# A minibinder against a TACK-group Roadblock/LAMTOR2 domain

A phenylalanine projects from a helix of the target, a Roadblock/LAMTOR2 domain-containing protein from the TACK group, into a site that also includes an exposed strand edge. A 70-residue minibinder is modelled against this surface. All structures and binding outcomes described here are predicted, not measured.

Target sequence: MGQEERDFLQKLCDSILNSDKAVRFAGVINNEGKLLIGRYRADIPVPLIKANTEGDTKATSFYSAYQALAINKKFEPDLGQIRFQMTEFDKVTLVSVPLTATNDRFLCISVDAPTYHERVIPKILDIIG

Starting binder: MSEEKFEKIANAVESLLKSKGYDVKGRGRTSIHTDSEVILVTAVEVSDGKLFSEETIDEVYEAIKKILSE

In silico complex, binder last:
């Protein structure tokens, strides 16, 4: 990943984190499940996320969301392009957004549960453009 | 989609992944948003970062698709 792309993705994730107090994490995962960029909200006591080829194993929920997105994209011939998917767990809601037509960049966002998704999702989609 | 169908999908996906050796931790309600519709399915949480093979992805997809068409 080049420096210009890294700067762009970092600014995107920062904008998403600042868009609503319920946003806990914003990051970008590639098509191999590697976390390329990721930041938690400043008040969350989280481990340091390091960019490497294997990703951060402590982000298991985001990895599971990526796996679900990979399965769900098989539906696209029947349903059309997936704009986003949202998975609700007991303590967190995960939002996954394909960022490119080639499906090599996926935005992964976690939001506090319970959260009024009608408040948060439109803000995220507006930032993505 | 009925709660019965949702539970059937969740059970089938969990059973399939467990049979392939994954440690299934839980399930979540997933909504897929496209241009024309919103589809409710199940996401299954597994405990590690082990990637699904393309074969596994296809098998899970076919299991979900079969139940959705019933």

Initially, the binder's first strand pairs with the target backbone between Arg83 and Glu88. Its second strand and the following loop reach target Tyr63, Ser64 and Gln67, while its second helix covers target Ile71, Lys74 and that phenylalanine, Phe75. All mutations are in the binder, and each variant is built on and compared with the reference, the best design so far.

## The second strand and neighbouring loops

Variant 1, with glutamine in place of Ala43 and isoleucine in place of Glu45, ranks better and becomes the reference. On the second strand, alanine hardly reaches target Ala68 and Thr87, whereas glutamine lies against both and hydrogen-bonds to Thr87 and the backbone of target Ser64. Ile45 gives up a hydrogen bond to target Ser61 but stays against Ser64 and Phe89. Fuller packing and new polar contacts may both contribute.

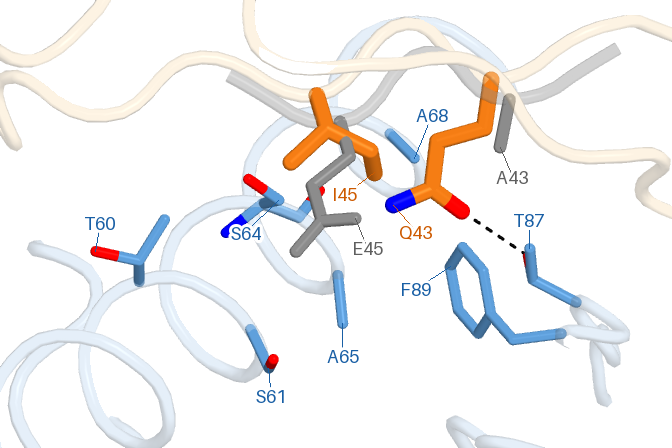
Gln43 and Ile45 (orange) in place of Ala43 and Glu45 (gray), with target residues including Ser64, Thr87 and Phe89 (blue). Throughout, dashed lines are the polar contacts of just the one model drawn; only those that persist from model to model count as bonds in the text.

Variant 2 carries alanine in place of Gly49, tyrosine in place of Phe52 and tyrosine in place of Ile64. Predicted binding is greatly improved, and all three are carried forward. In the loop, Ala49 settles against target Tyr63, and Tyr52 keeps the ring contacts with target Gln67 and Ile71 while adding a backbone hydrogen bond to Gln67. On the helix, Tyr64 spans target Ile71 as well as Phe75. Broader coverage of the target helix is a plausible cause, though no single mutation can be credited.

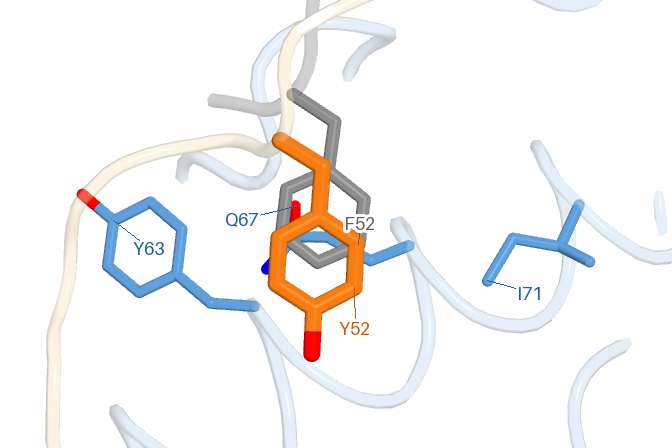
Tyrosine in place of Phe52, beside target Tyr63, Gln67 and Ile71.

With phenylalanine in place of Thr34 and proline in place of Leu51, variant 3 is predicted to improve binding and becomes the reference. Threonine meets only target Leu79, partly through a hydrogen bond; the ring extends over target Phe75, Leu79, Gly80, Gln81 and Ile82. This burial probably outweighs the losses, as Pro51 largely withdraws from target Tyr63, Tyr66 and Gln67, and binder Asp35 releases target Gly80 and Gln81.

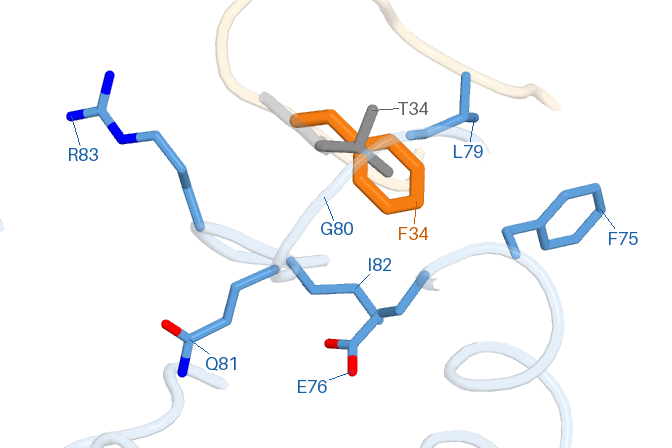
Phenylalanine in place of Thr34, among target Phe75, Leu79, Gly80, Gln81 and Ile82.

## The paired strand and adjoining helix face

Variant 4 has isoleucine in place of His33 and valine in place of Phe34, and ranks far worse. In the reference, His33 pairs with the backbone of target Arg83 and Phe84 and rests against Phe84. The variant cannot be placed reliably on the target, so loss of the two rings' packing is only a possible explanation.

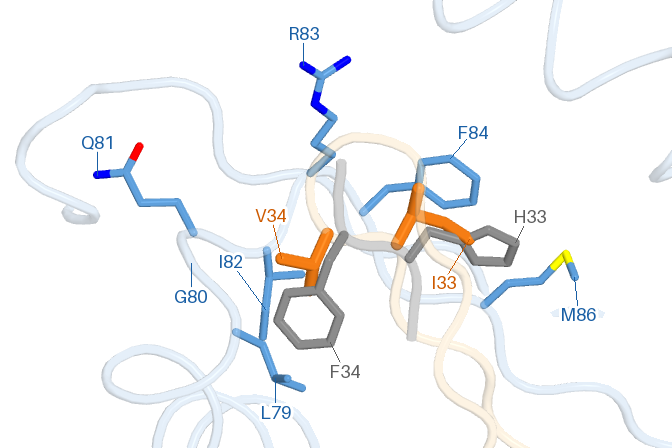
Isoleucine in place of His33 and valine in place of Phe34, with target Leu79, Ile82 and Phe84.

Valine in place of Ile32 and histidine in place of Ile39 (variant 5) are together predicted to be strongly deleterious. The shorter Val32 keeps target Asn72 and Ile82 but trades Phe75 for Gln85. His39 still meets target Phe75 and Leu79, where a polar ring probably fits less well than isoleucine. Binder Phe34 also loses target Gly80 and Gln81.

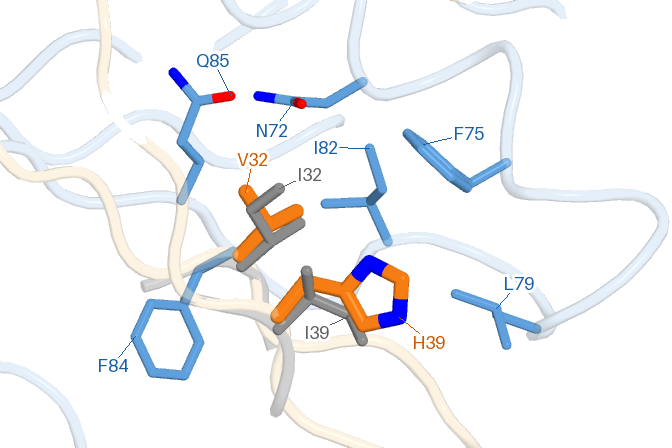
Valine in place of Ile32 and histidine in place of Ile39, near target Phe75, Leu79 and Ile82.

For variant 6, threonine in place of Ile32 and arginine in place of Asp48, the predicted effect is strongly negative. Thr32 hydrogen-bonds to target Asn72 and Gln85 but, like valine, misses Phe75, suggesting that polar bonds do not replace hydrophobic reach here. In the loop, Asp48 only grazes target Tyr63 and Gln67, and arginine finds no lasting partner.

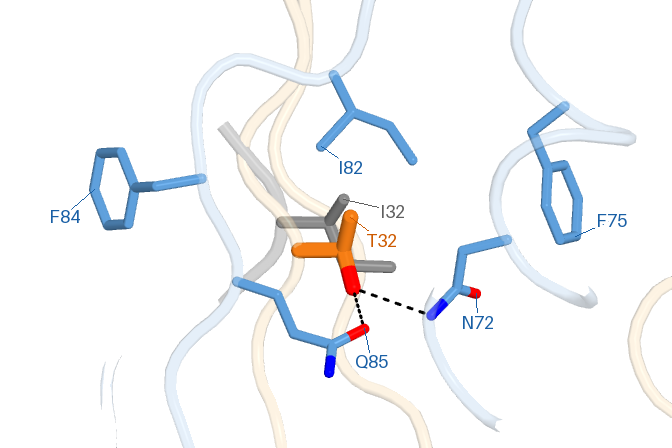
Threonine in place of Ile32, with target Asn72, Phe75, Ile82 and Gln85.

Variant 7 introduces phenylalanine in place of Gln43 and tryptophan in place of Ala49; predicted binding is sharply reduced. No dependable arrangement of the complex emerges. Phenylalanine cannot make glutamine's hydrogen bonds to target Ser64 and Thr87, and tryptophan may crowd a loop position that now just brushes target Tyr63.

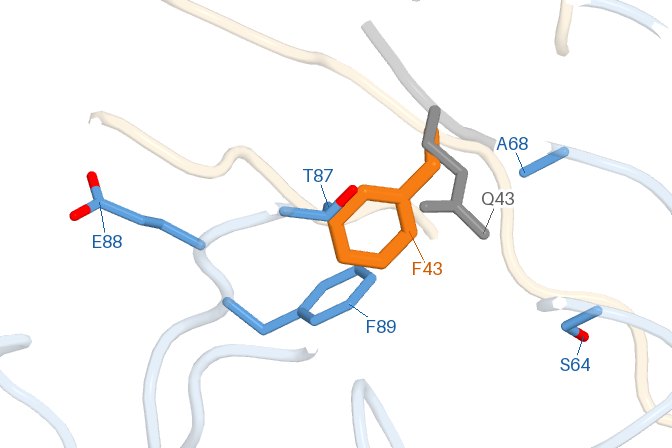
Phenylalanine in place of Gln43, superimposed on the reference pose near target Ser64, Ala68 and Thr87.

Variant 8, with leucine in place of Thr30 and threonine in place of Ile39, ranks far worse. Position 30 exchanges a hydrogen bond to target Thr87 for contact with Gln85. Thr39 leaves target Phe75 and scarcely reaches Leu79, and binder Ile32 and Phe34 also lose some partners. Either the missing bond or the loosened hydrophobic cluster could be responsible.

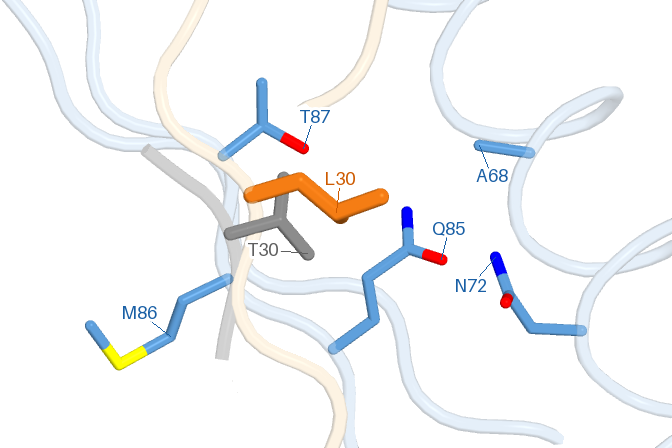
Leucine in place of Thr30, facing target Gln85, Met86 and Thr87.

## The helix contacts and interface rim

Variant 9 combines proline in place of Ile45, leucine in place of Tyr52 and isoleucine in place of Tyr64. Predicted binding is essentially unchanged, and the reference stays. Pro45 keeps target Phe89 and swaps Ser64 for Ala59, Leu52 keeps target Gln67 but not Ile71, and Ile64 only skims target Ile71 and Phe75. New contacts, from binder Val46 to target Gln67 and binder Asp48 to target Tyr63, may compensate.

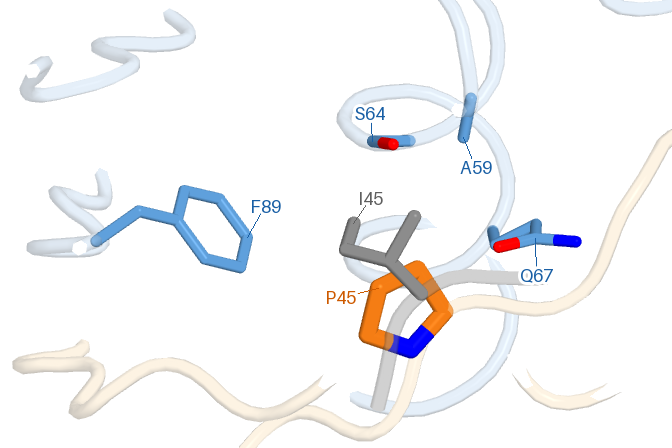
Proline in place of Ile45, with target Ala59, Ser64, Gln67 and Phe89.

Isoleucine in place of Ala49 with glutamate in place of Tyr61 (variant 10) is predicted to impair binding severely. Tyr61, on the second helix, normally lies across target Lys74 and Phe75. Glutamate could complement the lysine but would probably cover the phenylalanine poorly. The variant's placement is too uncertain to confirm this or to exclude crowding at position 49.

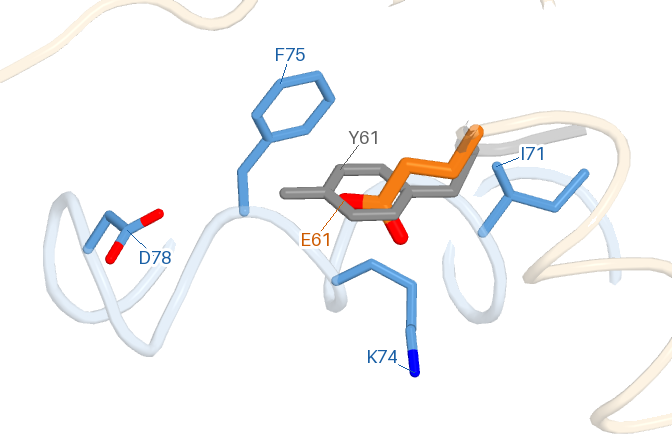
Glutamate in place of Tyr61, overlaid on the reference pose beside target Ile71, Lys74, Phe75 and Asp78.

Variant 11 has threonine in place of His33, glutamate in place of Ile45 and glutamine in place of Tyr52, and the predicted effect is strongly negative. The original side chains lie against target Phe84, Phe89 and Ile71, respectively. Their polar, ringless replacements may suit these nonpolar surfaces less well, but there is no reliable complex to inspect.

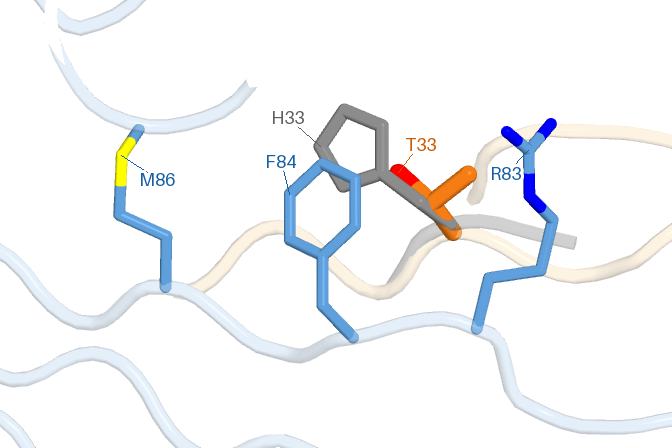
Threonine in place of His33, near target Arg83, Phe84 and Met86.

Variant 12, with asparagine in place of Arg27 and arginine in place of Lys50, is predicted to be neutral and is not retained. Either residue at strand position 27 makes only marginal contact with target Phe89. Position 50 keeps its backbone hydrogen bond to target Gln67, so the similar outcome is consistent with an undisturbed interface.

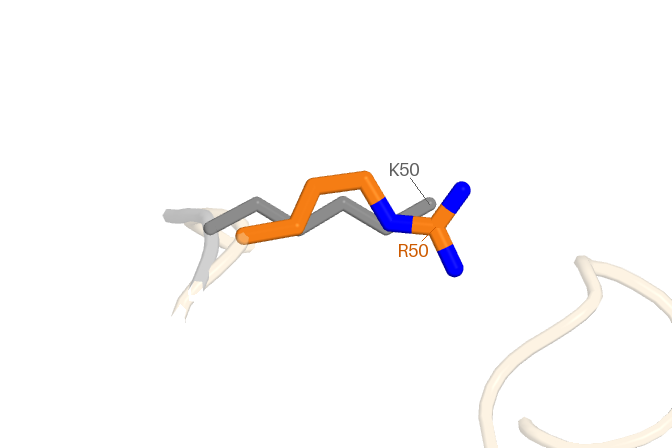
Arginine in place of Lys50, with no target residue near enough to be drawn.

Variant 13 places serine in place of Asp35, valine in place of Ile45 and asparagine in place of Tyr52. It ranks far worse. Ser35 pairs with the backbone of target Gln81, but the salt bridge to Arg83 is gone. Val45 retains target Phe89 without Ser64, and Asn52 moves from target Gln67 and Ile71 to Tyr66. Lost charge pairing and reduced packing may both matter.

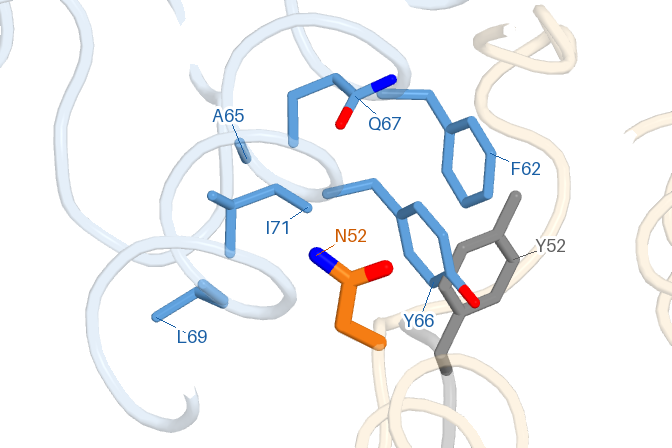
Asparagine in place of Tyr52, among target Tyr66, Gln67 and Ile71.

With asparagine in place of Gly28, tryptophan in place of Glu37 and tryptophan in place of Lys50 (variant 14), predicted binding is greatly reduced. Asn28 gains a hydrogen bond to the backbone of target Glu88, and Trp50 covers target Tyr63, Tyr66 and Gln67; these gains do not explain the result. The cost may lie elsewhere: position 37 shifts from target Leu79 to Arg83, binder Ile32 leaves target Phe75, and position 50 loses its backbone bond.

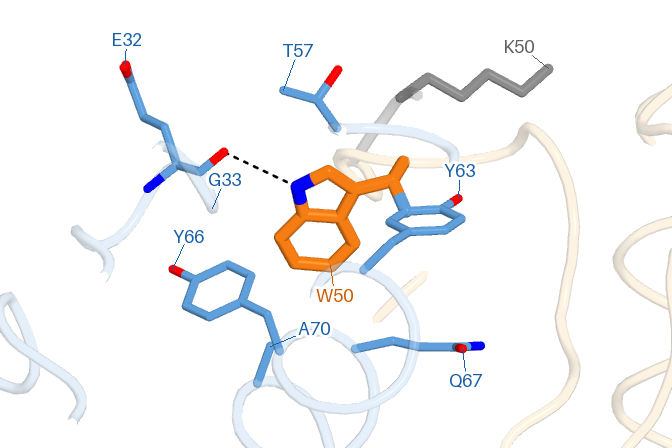
Tryptophan in place of Lys50, beside target Tyr63, Tyr66 and Gln67.

## The strand-connecting loop and second helix

Variant 15 carries valine in place of Phe34, asparagine in place of Asp35 and threonine in place of Gln43, and is predicted to be deleterious. Val34 reaches only target Leu79 and Ile82. Asn35 bonds to the backbone of target Leu79 instead of pairing with Arg83, and Thr43 touches target Ala68 without glutamine's hydrogen bonds. Each position gives something up, so the cost may be shared.

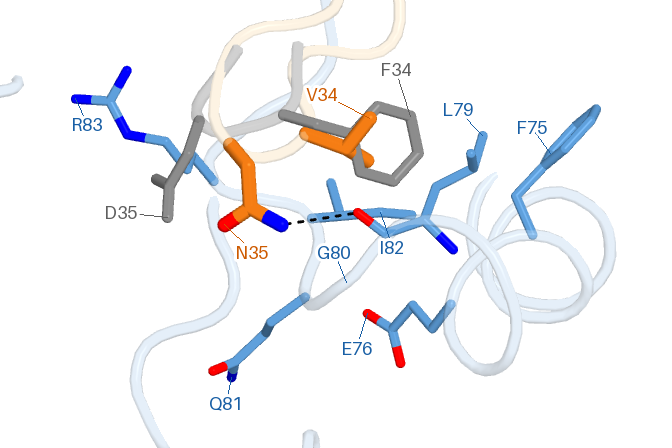
Valine in place of Phe34 and asparagine in place of Asp35, with target Phe75, Leu79, Ile82 and Arg83.

Threonine in place of His33 with isoleucine in place of Tyr64 (variant 16) ranks worse. Thr33 preserves the strand pairing and the contact with target Phe84, while Ile64 keeps target Phe75 but loses Ile71. Because Ile64 is tolerated in variant 9, the cause may instead involve Thr33 and its neighbours: binder Ile32 loses target Phe75, and binder Phe34 loses target Gly80 and Gln81.

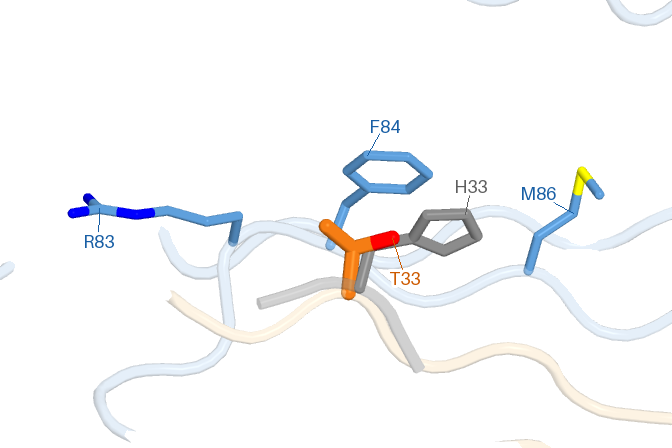
Threonine in place of His33, opposite target Arg83, Phe84 and Met86.

Variant 17 has alanine in place of Val41, arginine in place of Tyr52 and alanine in place of Asp58. It is predicted to impair binding greatly, and its position on the target is unresolved. Alanine cannot maintain Asp58's salt bridge to target Lys74, and arginine brings charge where tyrosine covers target Ile71. Val41, on the second strand, hardly contacts target Asn72 but might support the binder's fold.

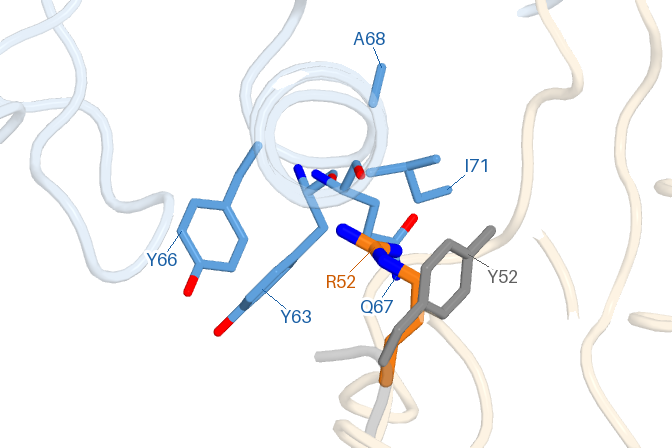
Arginine in place of Tyr52, superimposed on the reference pose near target Tyr63, Gln67 and Ile71.

For variant 18, leucine in place of Asp48 and arginine in place of Tyr64, the predicted effect is strongly negative. Asp48 is peripheral, whereas Tyr64 lies on target Ile71 and Phe75. A charge on that nonpolar patch is the likelier problem, although without a trustworthy model of the complex this remains an inference.

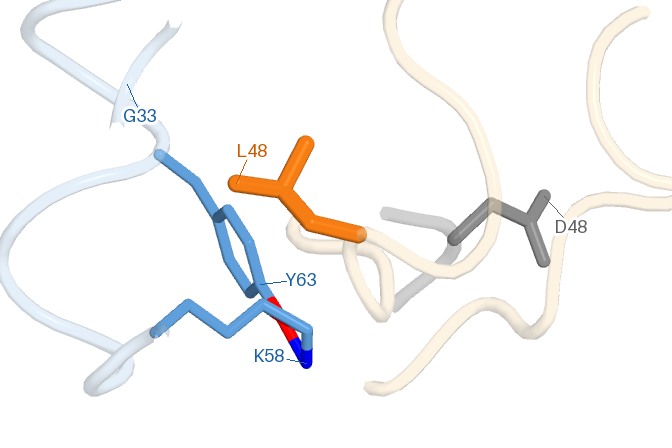
Leucine in place of Asp48, with target Gly33, Lys58 and Tyr63.

## The whole interface

The best design is variant 3, which ranks far better than the starting binder and has a confidently predicted interface. It accumulates Phe34, Gln43, Ile45, Ala49, Pro51, Tyr52 and Tyr64.

Final binder: MSEEKFEKIANAVESLLKSKGYDVKGRGRTSIHFDSEVILVTQVIVSDAKPYSEETIDEVYEAYKKILSE

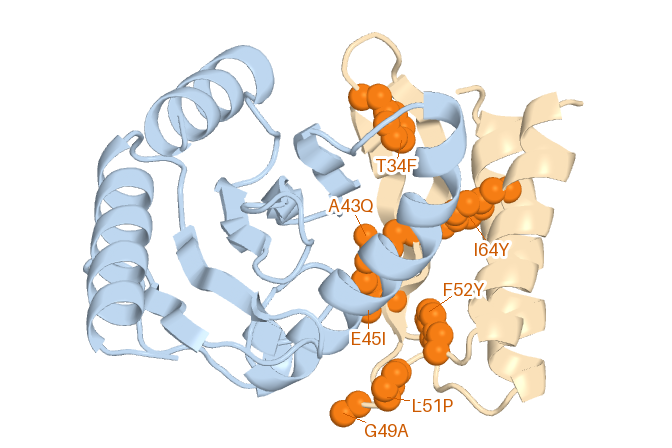
The final complex, with the target pale blue, the binder pale orange and side chains that differ from the start as orange spheres.

The predictions favor a binder that pairs residues 29, 31 and 33 with the target's strand edge and surrounds target Ile71, Phe75, Leu79 and Ile82 with hydrophobic side chains. Isoleucines at binder positions 32 and 39 and aromatic rings at 34, 52, 61 and 64 provide this cover, supported by Ile57 and Val60. Binder His33 against target Phe84 and a nonpolar residue at 45 against target Phe89 extend it. Proline at 45, leucine at 52 and isoleucine at 64 are tolerated together.

Around this core, the favored polar residues have specific partners: binder Thr30 and Gln43 hydrogen-bond to target Thr87, binder Asp35 pairs with target Arg83, and binder Glu54 and Asp58 pair with target Lys74. Because mutations come in groups, individual preferences remain tentative. The predictions nevertheless argue against smaller or more polar residues at 32, 34 and 39, charges at 52, 61 and 64, removal of the polar anchors, and bulky hydrophobic additions at loop positions 37 and 48 to 50.